Side-chain swaps in an antibody Fv against a bacterial mRNA interferase

The starting design is an antibody Fv, modelled with both its heavy and light chains gathered around the N-terminal segment of a bacterial mRNA interferase.

Starting design: VH: QITLKESGPTLVKPTQTLTLTCTVSGFSSPDYNDNWIRQPPGKALEWLGVIYDEGETDYNAAFMSRLTITKDNSKNQVVLTMNNMDPVDTATYYCARVDFYENEGLKVYWGQGTLVTVSS VL: DIQMTQSPSSLSASVGDRVTITCKASQDISALVAWYQQKPGKAPKLLIYDADNRATGVPDRFSGSGYGTDFTFTISSLQPEDIATYFCQQTLNNPATFGQGTKLEIK

Target: MAMVAIKRFSVWGVDLDPTKGSEQSGFRPVLVISPDVMNNHLNTVIVAPMTTSLRGWPTRVQIEHQAKTGEVALDQIRTIDKIRLKKNMGLLETRFHRNIYSVLAEIFSK

In silico complex, binder last:
Amino acid sequence: MAMVAIKRFSVWGVDLDPTKGSEQSGFRPVLVISPDVMNNHLNTVIVAPMTTSLRGWPTRVQIEHQAKTGEVALDQIRTIDKIRLKKNMGLLETRFHRNIYSVLAEIFSK
Amino acid sequence: QITLKESGPTLVKPTQTLTLTCTVSGFSSPDYNDNWIRQPPGKALEWLGVIYDEGETDYNAAFMSRLTITKDNSKNQVVLTMNNMDPVDTATYYCARVDFYENEGLKVYWGQGTLVTVSS
Amino acid sequence: DIQMTQSPSSLSASVGDRVTITCKASQDISALVAWYQQKPGKAPKLLIYDADNRATGVPDRFSGSGYGTDFTFTISSLQPEDIATYFCQQTLNNPATFGQGTKLEIK
């Protein structure tokens, strides 16, 4: 980070707006998926929510983070203001990154 | 282990162009970025700009009209060019690499710095 | 540009004391603050990033906290080797901007 803090594939706790389902309400970890050059330049970042509910959908990537198993919900990516990032919860392990790229590529290409 | 070292002239006359080279040795993760920062004597650090691993740059607006950062990956070098130097630009100039390591987190590697004096 | 106002400008304390330094940002920067130690003639050393994360190898007596505009850096039990100037830095947006520093001395 150009003397700046928000790294791609870092996990952050955020206060999410009330969601349409009970499983998404309240404080939630999100994965930053936008590149560093974008994160340092814009007022926003692109994130995917993380959940302990294991659905196994093609748009979900199963991960482990801080000794907990969960999923990155790439079907629910969204842009949020950087000021909503409340707590840095560490970097997602590199072994999961390739699958995240692969799923993103499938969502946005033919 | 990553080591950075700044090299270039230590005395520059007003209006001249400063060129400083940061030579990096060691291995980084693929998502590092390289920064130039200066510190005028007795004053706070001033960030000058950054070059990302893909070559994109971002500059401090206060300096961007006379500032260029480039890199030569074949030599592991990052080059600062600053035009139209003035005595107020007298400072210690640092290069710094920001890198992230799995399980170790954020690391910032600084060069030793080089004092550049601008005077006639 | 985001201004970082650091206080106090200097501080004198005894070995074993709890030391607290603060920074205030001119706008909301969420948790995006770093803290550095700089000894005379040396480059800065990163101690804390993202308000409360210790960099690798940094002793656990160093800690940070805060969110929004008000940030705190703490040394829980001051050691003789902690004589230095300490800086905060906002990391929300370029240009990165730094506090003017706090000179810490041992009585």

All structures and outcomes here are computed rather than measured, so real binding may differ. Numbering runs sequentially along each chain, and binder residues are always marked heavy or light.

Target M3 lies between the two variable domains, against heavy N35, I37, W47, V98 and W110 and light A96. Heavy CDR2 meets the helix carrying target V37, N40 and H41, while heavy CDR3 reaches target K7, L91 and T94. The light chain covers target I6, W12 and much of the stretch from K82 to N88. Each mutant is compared with the template, the best design so far, which at first is this Fv.

1. Q: What does light L92I do in CDR3? A: The swap is predicted to be neutral. Isoleucine rests against target K82 as leucine does, and the hydrogen bond to that lysine survives, since it comes from the binder's backbone. Either branching pattern seems to serve, and the template is unchanged.

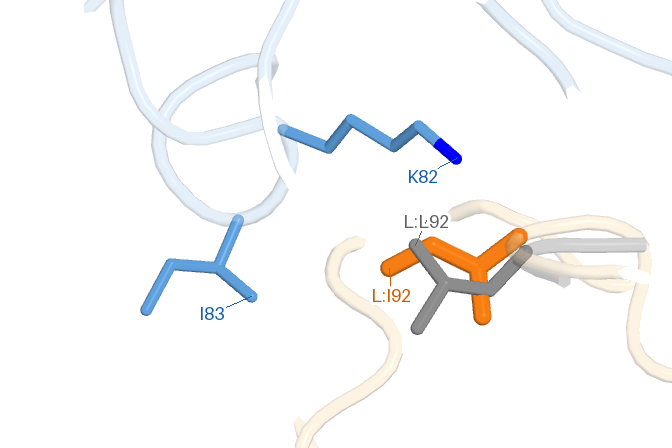
Light L92I beside target K82 and I83, with the old side chain gray, the new one orange and target residues blue. Each close-up shows one of several predicted models, with close polar atoms joined by dashes; some don't hold up in repeat predictions, and the text doesn't count them.

2. Q: How does heavy F100Q, in CDR3, fare? A: It scores level with the template, which keeps phenylalanine. The ring lies against target K7 and L91, whereas glutamine holds only the K7 contact. In this setting, an uncharged polar side chain can apparently stand in for the aromatic one.

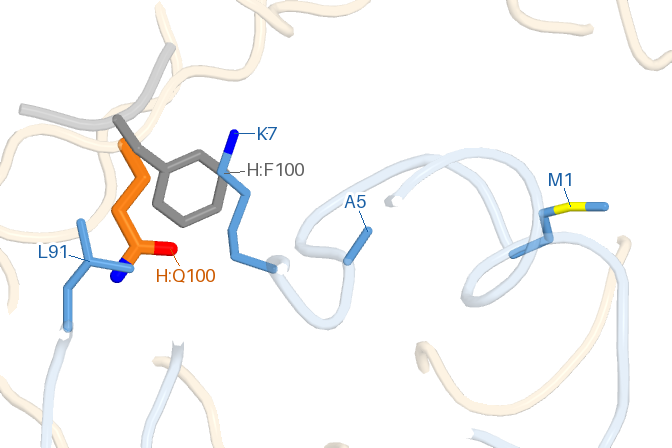
Heavy F100Q with target M1, A5, K7 and L91.

3. Q: What follows from light N53T in CDR2? A: This mutant scores above the template. Asparagine only grazes target N88, and threonine has no lasting target contact. Elsewhere, light D50 leaves target W12, and light Q89 loses its hydrogen bond to the backbone of target M3. The contacts do not explain the gain. Light N53T is carried forward.

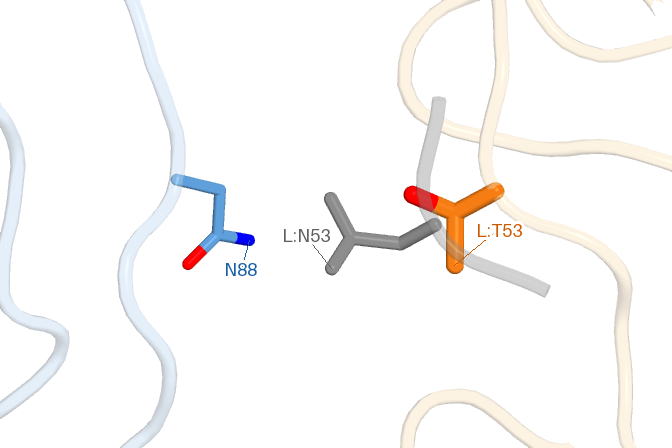
Light N53T near target N88.

4. Q: What about light S30G in CDR1? A: Glycine is predicted to be tolerated, with no gain to carry forward. The serine's hydrogen bond to the backbone of target L85 disappears, leaving a faint touch on target I83. Across the interface, heavy Y52 trades target D36 and V37 for N40 and H41. The serine's bond appears dispensable.

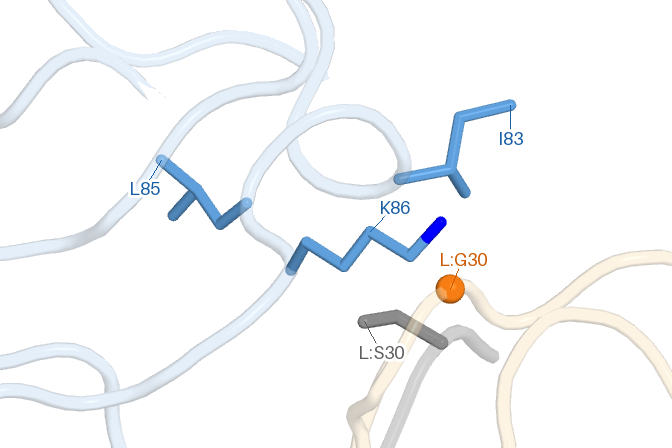
Light S30G with target I83, L85 and K86.

5. Q: How does the interface respond to heavy L106P in CDR3? A: The modelled interface improves. Leucine brushes target M3, while proline brushes target N88. Heavy D58 gains packing against target H41, although heavy E102 nears the like charge of target E93 and heavy D31 loses its backbone hydrogen bond to target K7. With such mixed changes, the benefit may come from proline restricting the loop's shape. This mutant becomes the template.

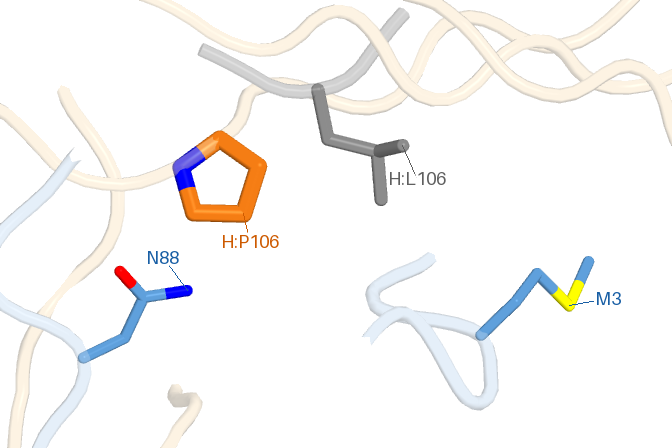
Heavy L106P with target M3 and N88.

6. Q: What happens with light N94G in CDR3? A: The swap is predicted to be strongly deleterious and is set aside. Asparagine fits against target V4 and N40, and its backbone bonds to the backbone of N40. Glycine preserves that hydrogen bond but gives up the packing. The side chain probably fills useful space, and glycine may also loosen the loop.

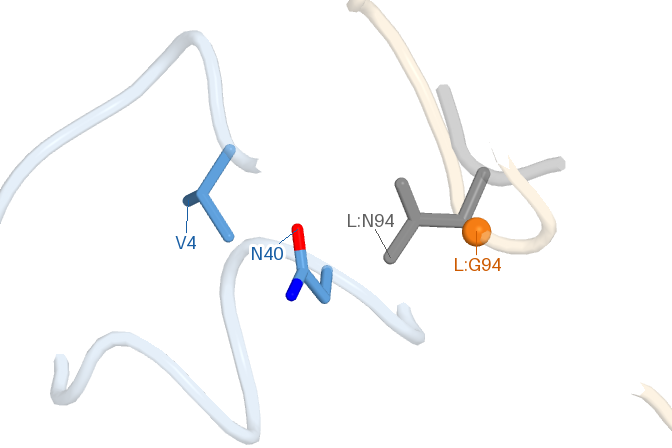
Light N94G beside target V4 and N40.

7. Q: Where does heavy E104H, in CDR3, rank? A: It scores about the same, so the template stands. Glutamate and histidine both merely skim target M89, G90 and L91. A side chain so lightly engaged can plausibly change shape and lose its negative charge with little consequence.

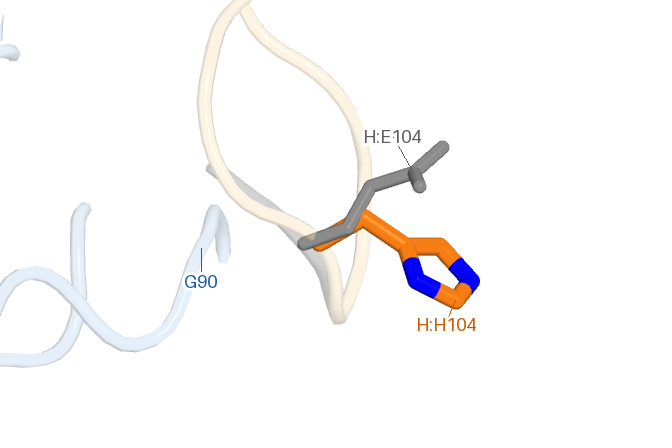
Heavy E104H near target G90.

8. Q: What does light S30E do in CDR1? A: It is expected to hurt badly, and serine stays. Glutamate still touches target I83 and adds a salt bridge to target K86, but the hydrogen bonds to the backbones of target I83 and L85 are gone. Light D52 also loses its salt bridge to target K87, light Y67 leaves target K86, and light L32 leaves target W12. Since glycine is tolerated here, the likelier problem is a larger, charged group disturbing its neighbours.

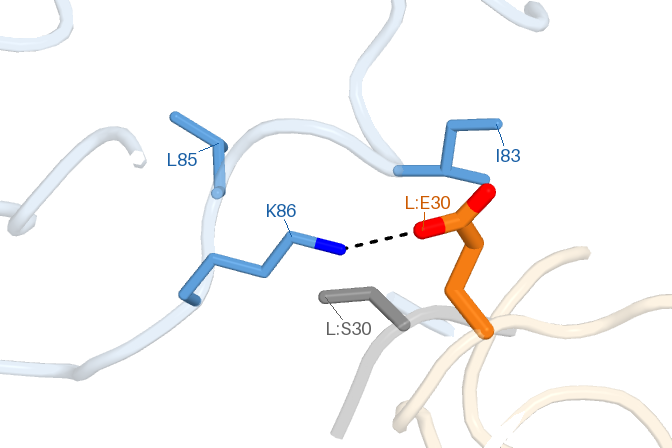
Light S30E with target I83, L85 and K86.

9. Q: How does heavy Y32G fare in CDR1? A: The modelled interface holds steady, and the template is retained. Tyrosine makes only glancing contact with target K7, and glycine makes none that persists, while neighbouring heavy D31 recovers its backbone hydrogen bond to that lysine. Despite its size, this ring seems to contribute little to the interface.

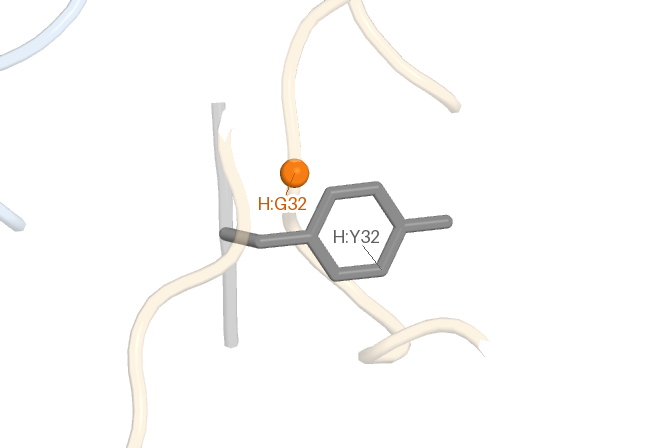
Heavy Y32G, with no target residue near enough to draw.

10. Q: What comes of heavy G105P in CDR3? A: The swap is predicted to be advantageous. Glycine lightly touches target G90, proline lightly touches both G90 and N88, and the adjacent heavy P106 now settles against target N88. Consecutive prolines leave a backbone little freedom, which may hold the loop against this target strand. Heavy G105P joins the template.

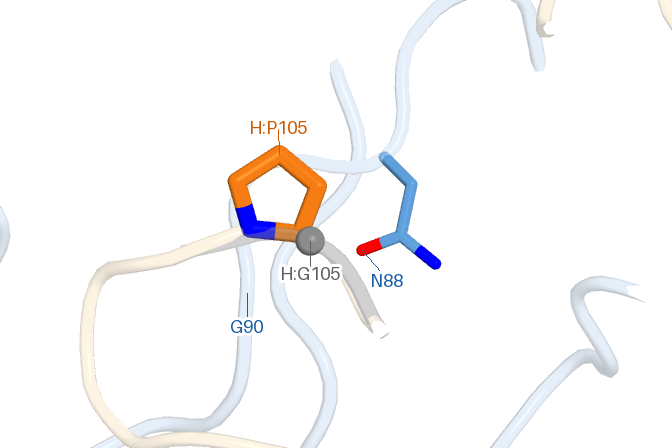
Heavy G105P beside target N88 and G90.

11. Q: What is the effect of heavy N33Y in CDR1? A: Tyrosine is expected to help. Asparagine scarcely reaches target A5, K7 and D36, whereas tyrosine packs against them and forms hydrogen bonds with target D36, N40 and the backbone of I6. A broad ring with a polar tip seems well suited to this partly polar site, enough to offset the contacts that light D50 and D52 lose around target K87 and N88. The swap is kept.

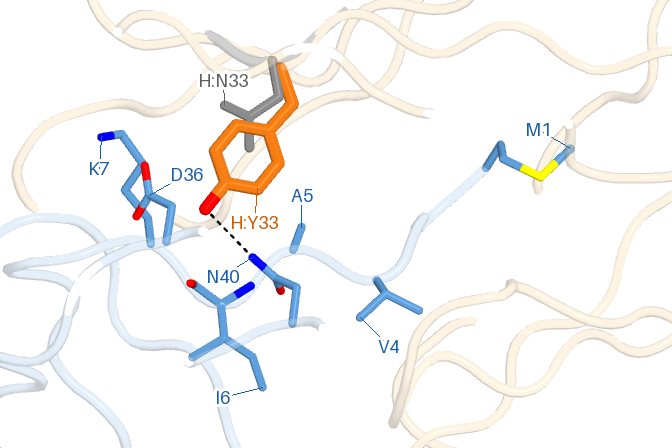
Heavy N33Y among target A5, I6, K7, D36 and N40.

12. Q: What happens with heavy F100E in CDR3? A: The mutant scores far below the template and is dropped. Glutamate still lies against target K7 and L91 but loses A5. Heavy D31 and Y33 both come away from target K7, and heavy Y33 loses its bond to the backbone of target I6. Glutamine has nearly the same shape and is tolerated, which points to charge as the cause, although that comparison comes from an earlier template.

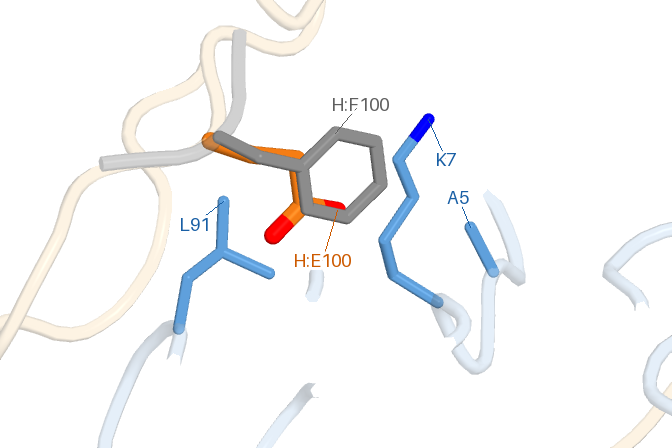
Heavy F100E with target A5, K7 and L91.

13. Q: And heavy E102D, in the same loop? A: It is predicted to be neutral, leaving the template as it is. The shorter acid loses the hydrogen bonds to target T94 and stays against the like-charged target E93. Meanwhile, target K87 gains a salt bridge with light D52 and a hydrogen bond with light T53. Either the lost bonds matter little or these gains balance them.

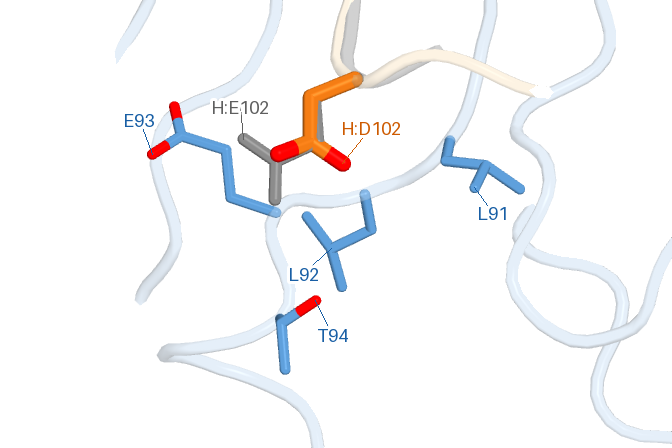
Heavy E102D with target L91, L92, E93 and T94.

14. Q: What does heavy F100R do? A: The modelled interface deteriorates sharply, so phenylalanine remains. Arginine forms a salt bridge with target D36 in place of the ring's packing against target A5, K7 and L91, and the Fv shifts on the target. Heavy E104 now pairs with target K7, but heavy D31 loses target K7 and L91, and heavy Y33 loses target A5. The new charge pairs apparently cannot make up for the disrupted packing.

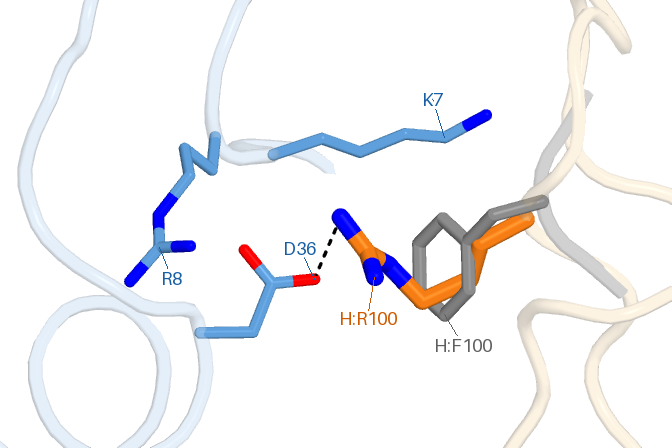
Heavy F100R with target K7, R8 and D36, the old binder laid onto the new pose.

15. Q: How does light S30G fare on the present template? A: It again scores about level and is not adopted. Glycine gives up the hydrogen bonds to the backbones of target I83 and L85 and only grazes I83. Nearby, light A31 gains contact with target K86, and light D52 and T53 engage target K87. A small residue may leave its neighbours room to compensate.

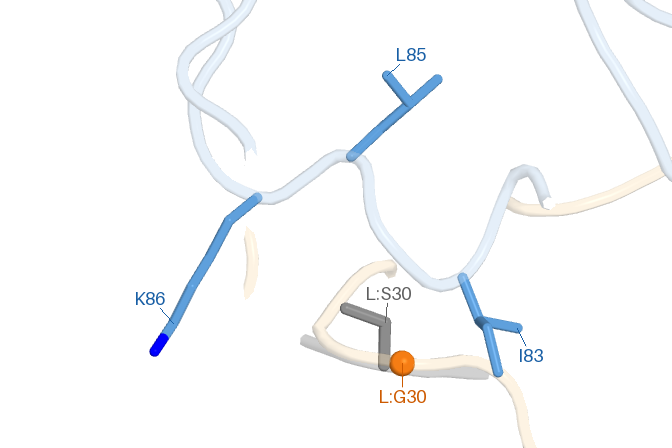
Light S30G beside target I83, L85 and K86.

16. Q: What follows from heavy D31V in CDR1? A: Valine is expected neither to help nor to hurt, and aspartate stays. Both residues rest against target K7 and L91, and elsewhere light Y67 gains a hydrogen bond to target D15. Although it sits beside a lysine, this position does not appear to need a negative charge.

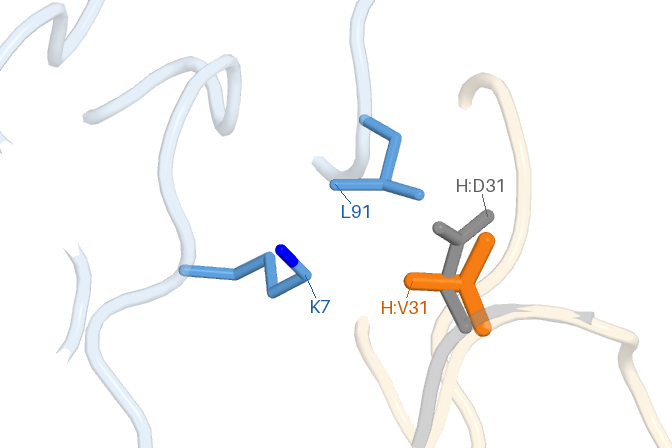
Heavy D31V with target K7 and L91.

17. Q: Where does heavy F100D rank? A: It is predicted to be severely damaging and is not kept. Aspartate makes a salt bridge and a backbone hydrogen bond with target K7, but it loses target A5 and L91 and sits close to the negative target D36. The pose moves, and heavy D31 and Y33 lose packing as they do with arginine. Charge of either sign seems to unsettle this site, perhaps because both a target lysine and a target aspartate lie within reach.

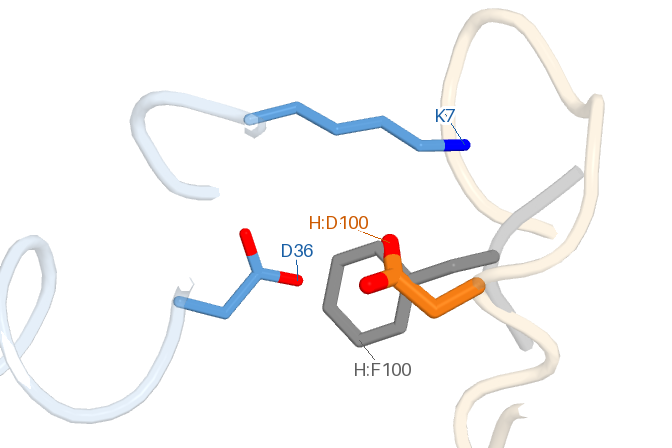
Heavy F100D with target K7 and D36, the old binder laid onto the new pose.

18. Q: What is the effect of heavy Y33K in CDR1? A: Lysine scores far below tyrosine, which stays in the template. A hydrogen bond to the backbone of target V4 replaces the ring's whole network with target A5, I6, K7, D36 and N40, and no salt bridge to D36 appears. Heavy Y52 also loses its packing against target D36 and V37. A flexible, charged chain probably cannot reproduce the ring's fit.

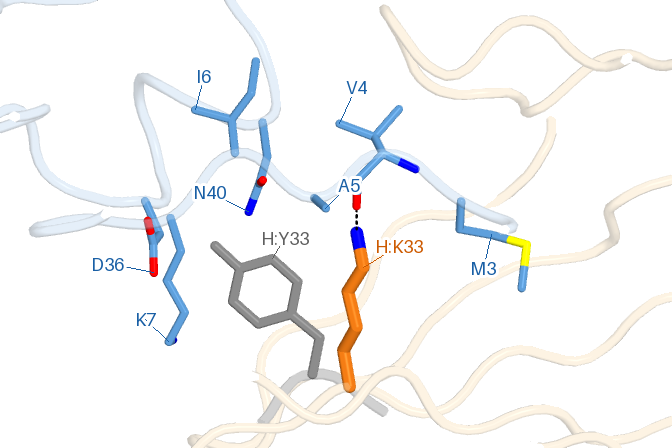
Heavy Y33K among target V4, A5, I6, K7, D36 and N40.

The best design combines light N53T with heavy N33Y+G105P+L106P. It scores far above the start, and its interface is predicted with confidence.

Final design: VH: QITLKESGPTLVKPTQTLTLTCTVSGFSSPDYYDNWIRQPPGKALEWLGVIYDEGETDYNAAFMSRLTITKDNSKNQVVLTMNNMDPVDTATYYCARVDFYENEPPKVYWGQGTLVTVSS VL: DIQMTQSPSSLSASVGDRVTITCKASQDISALVAWYQQKPGKAPKLLIYDADTRATGVPDRFSGSGYGTDFTFTISSLQPEDIATYFCQQTLNNPATFGQGTKLEIK

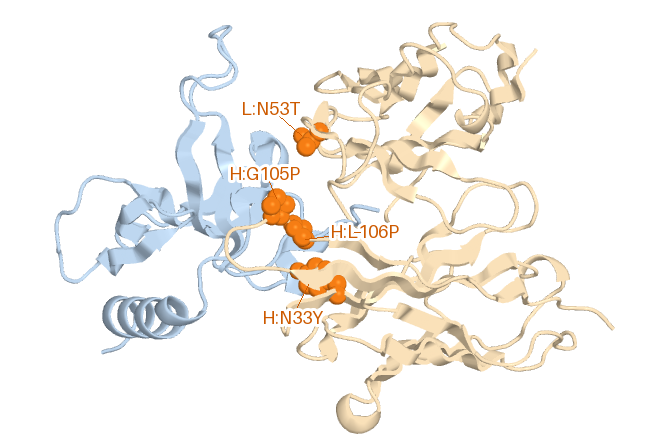
The whole final complex, with the target pale blue, the binder pale orange and side chains that differ from the start as orange spheres.

The predictions favor a binder that packs closely around the target's N-terminal segment and the neighbouring helix. Heavy N35, I37, V98 and W110 surround target M3, though no swap tests them. The clearest preferences are tyrosine at heavy 33, linking target A5, I6 and K7 to D36 and N40; an uncharged residue such as phenylalanine at heavy 100; and a side chain such as asparagine at light 94 to pack against target V4 and N40. Prolines at heavy 105 and 106 are favored, probably for loop shape, as is threonine at light 53, for reasons the contacts leave open.

Light 30 does best in these models when small, while heavy 31, 32, 102 and 104 and light 92 accept the swaps tried. The predictions argue against charge at heavy 100, lysine at heavy 33, glycine at light 94 and glutamate at light 30, even where a swap offers a new salt bridge in exchange for existing packing.